Interviewer: A tryptophan on a strand near the C terminus marks this site on our target, the carboxypeptidase inhibitor of Rhipicephalus bursa.

The target is: NECVSKGFGCLPQSDCPQEARLSYGGCSTVCCDLSKLTGCKGKGGECNPLDRQCKELQAESASCGKGQKCCVWLH

The starting nanobody is: EVQLVESGGGLVQPGGSLTLSCAASGFPFSLWNMAWYRQAPGKKRELVAGVAIVGVTLYMDSVKGRFTISRDNAKNSVYLQMNSLRAEDTAVYYCAAAFSISSSLAYWGQGTLVTVSS

What are we judging mutations by?

Designer: Every structure and binding outcome here is a computed prediction, with no assay behind it. Each mutant is compared with the parent sequence, the best design so far. Numbering runs sequentially along each chain, without an antibody scheme.

Interviewer: Take binder mutations N33→L, L58→D, I101→L and S102→H. On the target, N33 hydrogen-bonds to the G44 backbone and, like L58, touches that tryptophan, W73. I101 lies along target C71 to L74, and S102 hydrogen-bonds to target E46.

Designer: Predicted affinity decreases slightly. No reliable pose emerges, so the contacts cannot say why.

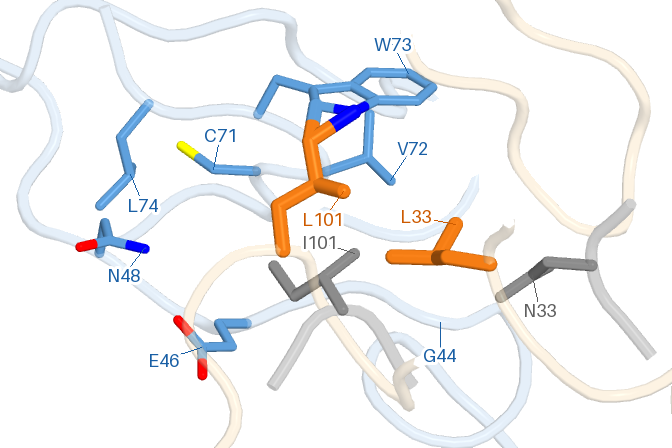
I101→L and N33→L, with old side chains gray, new ones orange, and target residues including G44, V72 and W73 blue. Dashes in these pictures mark polar contacts in a single prediction; the text goes by what most predictions agree on, which may be fewer bonds.

Interviewer: What about just N33→L and L58→D, both beside target W73?

Designer: Predicted affinity is essentially unchanged, with an uncertain pose. That hints that the CDR3 mutations account for the previous small loss.

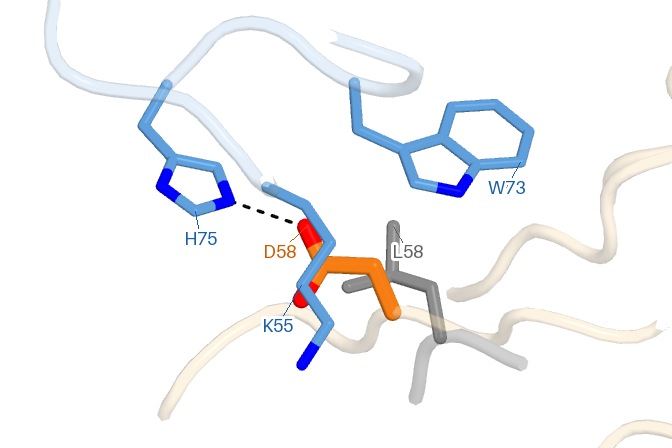
L58→D with target K55, W73 and H75.

Interviewer: Next come P28→H, F99→E, I101→L and Y107→W. P28 touches target G7, F99 meets target L11 and L34, I101 lines the W73 strand, and Y107 bonds to the target's V4 backbone.

Designer: This is a poorer predicted binder. Its placement is unclear, though putting a charge against two leucines could be costly.

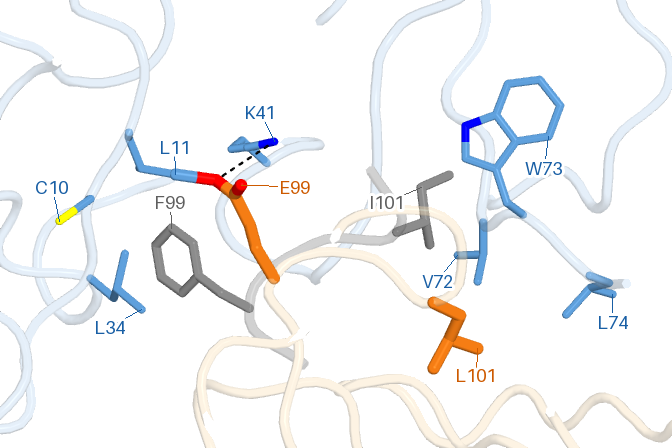
F99→E and I101→L with target L11, L34, K41 and W73.

Interviewer: And M34→V, A35→V, V56→D and T57→D? A35 rests on target W73 and V56 on target K55, while M34 and T57 only graze those respective residues.

Designer: It performs about level in silico, with no dependable pose to interpret. We keep the starting sequence.

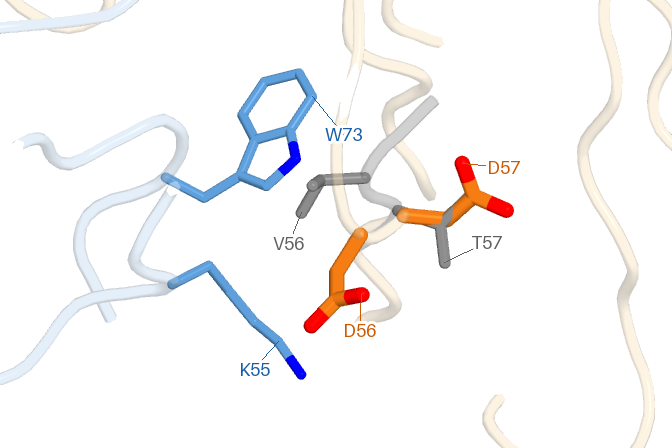
V56→D and T57→D with target K55 and W73, the old binder overlaid on the new pose.

Interviewer: How about T57→W, A98→V and Y107→F? T57 brushes target K55, A98 has no steady partner, and Y107 bonds to target V4.

Designer: The mutant slightly underperforms in silico. Phenylalanine lacks tyrosine's hydrogen-bonding hydroxyl, but with three mutations and an unsettled pose, that explanation is a guess.

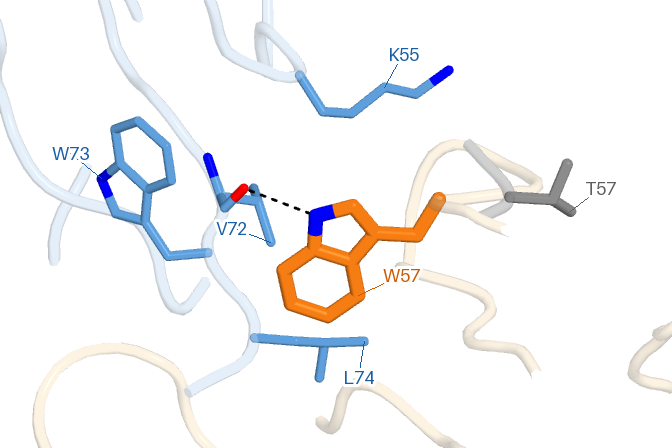
T57→W with target K55 and V72 to L74, the old binder overlaid on the new pose.

Interviewer: Consider W32→F and A52→S. W32 hardly reaches target F8, and A52 sits against target V72.

Designer: Predicted affinity holds steady, so neither is kept. The pose shifts, bringing F32 onto target L11 and S52 onto target W73, while contacts with target G7 and S35 disappear. Gains and losses may cancel.

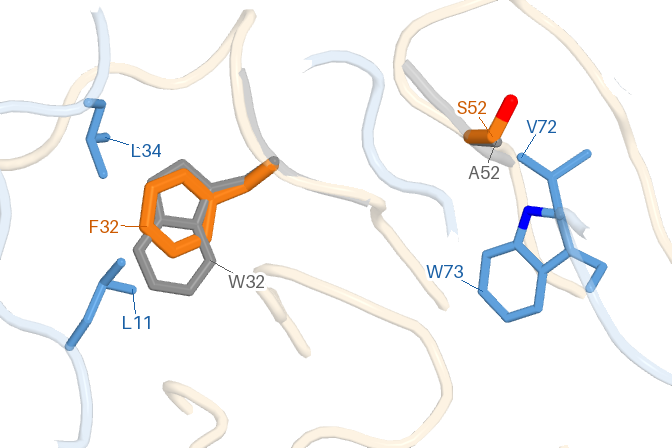
W32→F and A52→S with target L11, L34, V72 and W73, the old binder overlaid on the new pose.

Interviewer: Suppose L31→R joins N33→L and L58→D. L31 touches target S35, and the other two flank target W73.

Designer: Predicted affinity increases greatly, and this becomes the parent sequence. In a shifted pose, R31 hydrogen-bonds to the backbones of target L34 and G42. L33 rests on target W73, while D58 meets target K55 and W73 and bonds to H75. Since the pair without arginine changes little, R31 makes the difference in this background. Its long side chain probably anchors the loop by bridging two carbonyls, despite the like charge of nearby target K43.

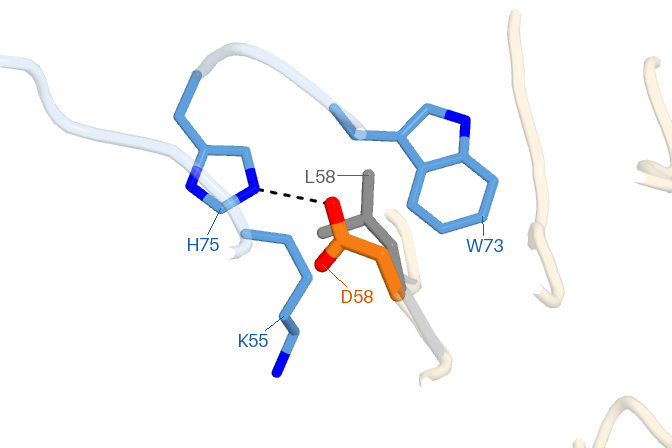
L58→D with target K55, W73 and H75, the old binder overlaid on the new pose.

Interviewer: From there, what of A52→I, T57→D, F99→H and S100→H? A52 now touches target W73, and T57's backbone bonds to target K55. F99 meets target L11, L37 and G42, and S100 meets target G44.

Designer: It is a far poorer predicted binder, with no trustworthy pose. Larger residues at 52 and 100 may crowd the interface, and histidine may suit the leucines less than phenylalanine does.

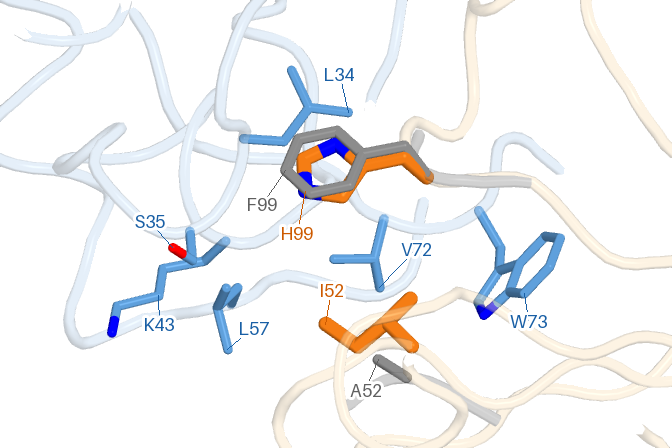
F99→H and A52→I with target L34, K43, V72 and W73, the old binder overlaid on the new pose.

Interviewer: And S100→T with S102→H? S100 lies against target G44, while S102 now only skims target E46.

Designer: There is little change in predicted affinity, and the parent sequence stays. T100 still touches G44, and H102 bonds to E46 and reaches target L74. Lost packing elsewhere, including binder F99 against target G42, may offset that.

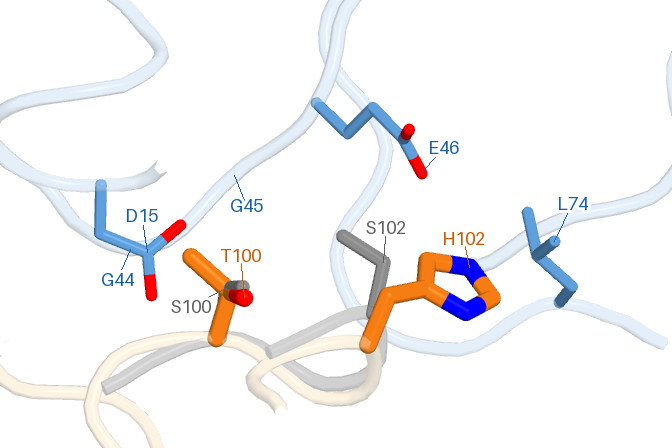
S100→T and S102→H with target G44, E46 and L74.

Interviewer: Now combine W32→F, A52→S, S100→T and I101→L. On the target, W32 touches L11, A52 touches W73, S100 touches G44, and I101 spans V72 and W73.

Designer: This outperforms the parent sequence in silico, and all four carry forward. F32 keeps target L11, S52 moves to target V72, T100 adds target E46, and L101 keeps target W73. Binder L33 also gains target G44 and V72. These modest changes in shape probably improve the fit together, but none can be credited alone.

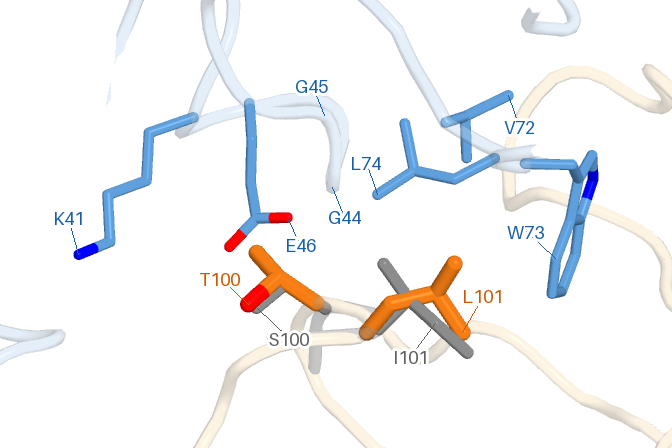
I101→L and S100→T with target G44, E46, V72 and W73.

Interviewer: What happens with R31→F and T100→S? R31 bonds to the target backbone at L34 and G42, and T100 contacts target G44 and E46.

Designer: Predicted affinity decreases. F31 lies against target L34 and S35 but cannot make arginine's hydrogen bonds. S100 loses target E46, as does the side-chain bond from binder S102. Either mutation could be responsible.

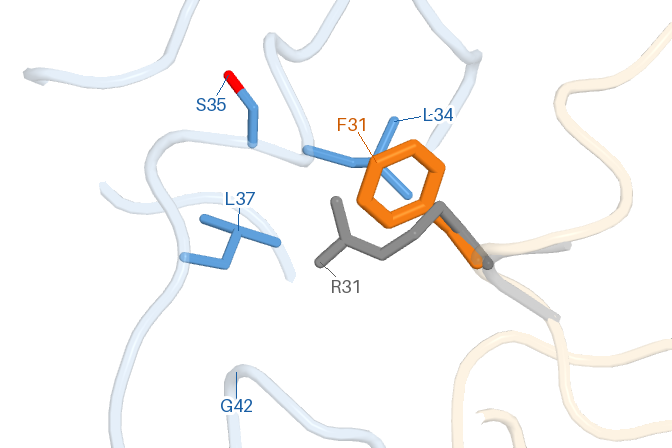
R31→F with target L34, S35, L37 and G42.

Interviewer: Take P28→L, L33→Y and V51→M. P28 touches target G9 and L34, L33 sits among target G44, V72 and W73, and V51 grazes that tryptophan.

Designer: The mutant underperforms badly in silico and has no clear pose. Tyrosine may be too bulky there, or losing proline may loosen CDR1.

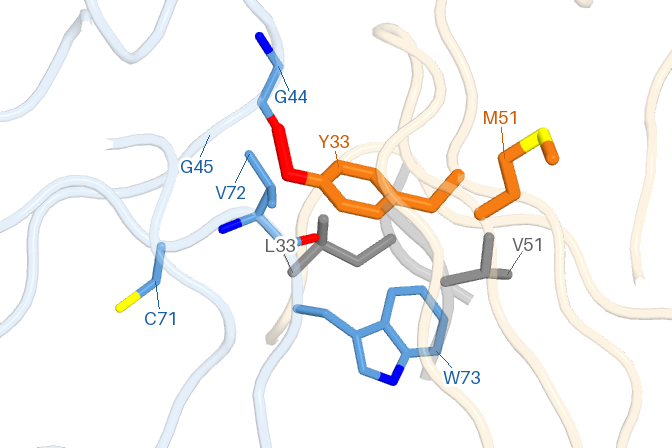
L33→Y and V51→M with target G44, V72 and W73.

Interviewer: What about S102→H and A106→S? S102 bonds to target E46 through both backbone and side chain, and A106 has no lasting contact.

Designer: That gives a better predicted binder and the new parent sequence. H102 keeps both bonds and adds packing against target E46 and L74, while S106 makes no steady contact. The ring is the likelier contributor, though it isn't isolated, and earlier mutants carrying it show no gain.

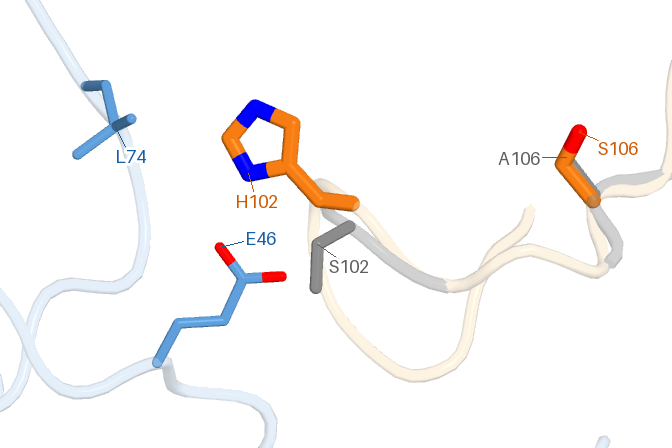
S102→H and A106→S with target E46 and L74.

Interviewer: Next are R31→V and D58→T. R31 bridges target L34 and G42, while D58 touches target K55 and W73 and bonds to H75.

Designer: Predicted affinity decreases sharply, and the pose is unresolved. Valine cannot form that bridge, and threonine removes a negative charge beside the target's lysine, so both are plausible causes.

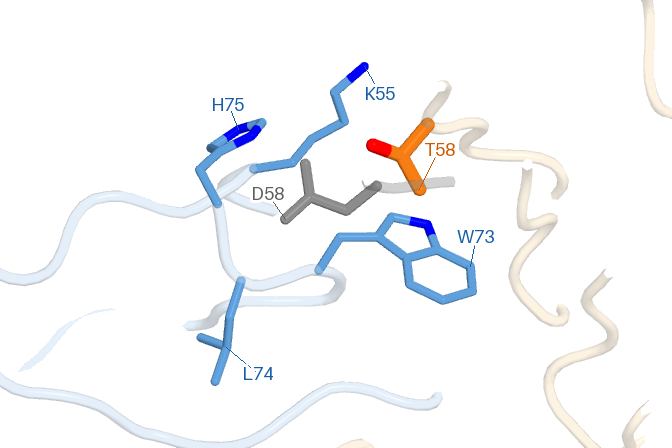
D58→T with target K55 and W73 to H75.

Interviewer: Suppose we restore starting residues with L33→N, D58→L and H102→S. L33 and D58 flank target W73, and H102 contacts target E46 and L74.

Designer: The result is a much poorer predicted binder. N33 regains its bond to target G44 but lacks the V72 contact. L58 loses target H75, and S102 keeps its bonds to target E46 without the ring's packing. Binder R31 is still present, so it apparently needs support from these positions.

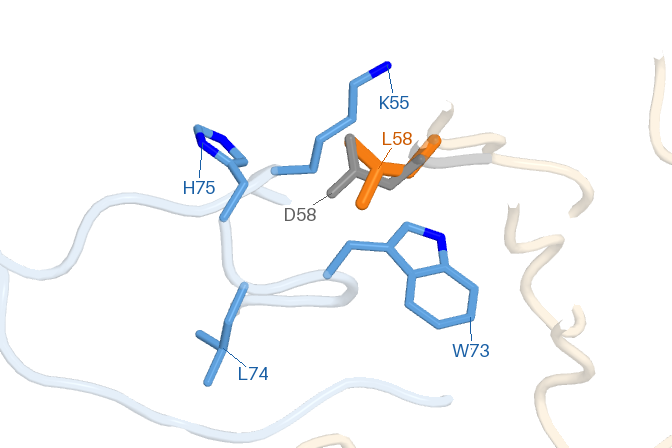
D58→L with target K55 and W73 to H75.

Interviewer: How do L33→M, I53→E and S103→K fare? L33 touches target G44, V72 and W73, I53 leans on target K43, and S103 bonds to target D15.

Designer: They underperform by a wide margin in silico. E53 forms a salt bridge with K43, yet M33 loses G44, and K103 touches D15 without the hydrogen bond. CDR1 also loses packing against target G9 and L11. Pairing charges seems not to repay the disturbed fit.

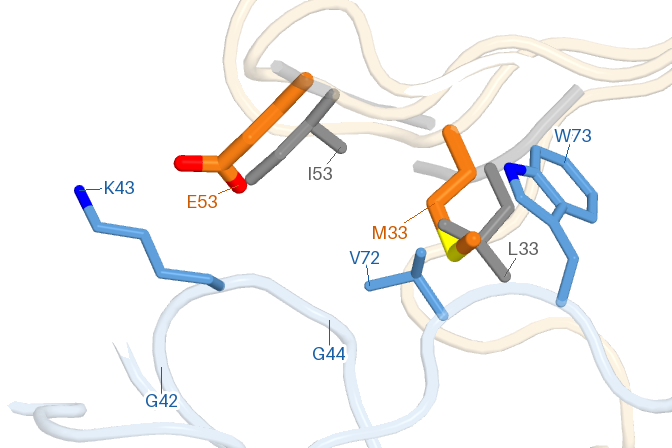
L33→M and I53→E with target K43, G44, V72 and W73.

Interviewer: Consider I53→Y, V56→M, D58→V and F99→K. I53 meets target K43, V56 touches target L57 and V72, and D58 bonds to target H75. F99 lies among target L11, D15, L37 and K41.

Designer: There is a large decrease in predicted affinity, with no credible pose. Among several possible causes, lysine puts a positive charge in a partly hydrophobic patch near target K41, and valine cannot replace aspartate's hydrogen bond.

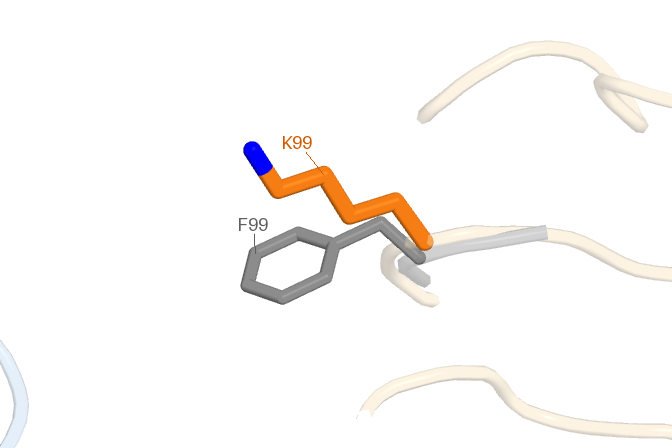
F99→K, the old binder overlaid on the new pose, with no target residue near enough to draw.

Interviewer: And R31→H with D58→F, where the present residues bond to the target's backbone and its H75, respectively?

Designer: This mutant is a far poorer predicted binder. H31 still touches target L34, and F58 touches target W73 and H75, but their hydrogen bonds are gone. Ring packing appears to be no substitute.

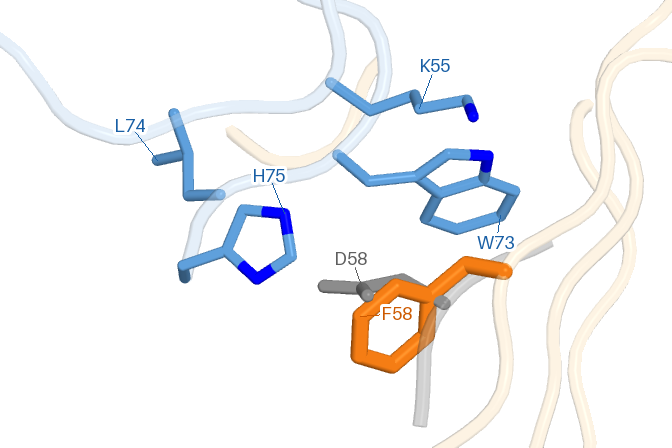
D58→F with target K55 and W73 to H75.

Interviewer: What about T100→S and H102→S? Both present residues bond to target E46, with T100 also touching target G44 and H102 target L74.

Designer: Predicted affinity decreases steeply. S100 keeps only G44, and S102 just brushes target D15 and E46. Binder R31 also loses both bonds to the target backbone, suggesting that CDR3's hold on E46 helps position CDR1.

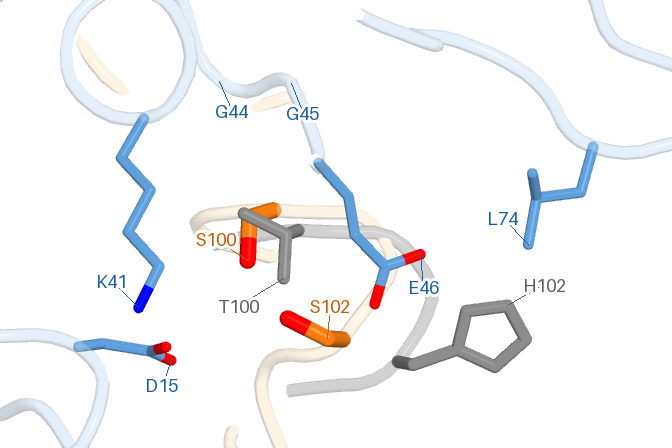
T100→S and H102→S with target D15, G44, E46 and L74.

Interviewer: Which design comes out best overall?

Designer: The one carrying L31→R, W32→F, N33→L, A52→S, L58→D, S100→T, I101→L, S102→H and A106→S. It is a far better predicted binder than the start, with a confidently modelled interface.

Its sequence is: EVQLVESGGGLVQPGGSLTLSCAASGFPFSRFLMAWYRQAPGKKRELVAGVSIVGVTDYMDSVKGRFTISRDNAKNSVYLQMNSLRAEDTAVYYCAAAFTLHSSLSYWGQGTLVTVSS

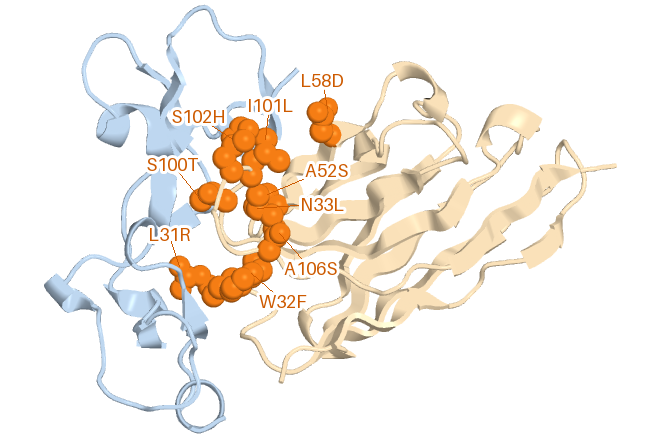
The final complex, with the target pale blue, the binder pale orange, and side chains that differ from the start as orange spheres.

Interviewer: So what does this target want from a binder?

Designer: The predictions favor aliphatic packing around target V72 to L74, supplied by binder L33, V56 and L101, and aromatic rings at binder 32 and 99 against target L11. Around that core they favor polar anchors: arginine at 31 to reach the target's L34 and G42 backbones, aspartate at 58 beside target K55 and H75, and threonine at 100 with histidine at 102 to hold target E46.

They disfavor mutants that strip those hydrogen bonds, shrink both 100 and 102 to serine, put a charge at 99 or place a bulky ring at 33, and a new salt bridge is no guarantee of gain. Because the mutations come in groups, the evidence supports these combinations more firmly than any single residue.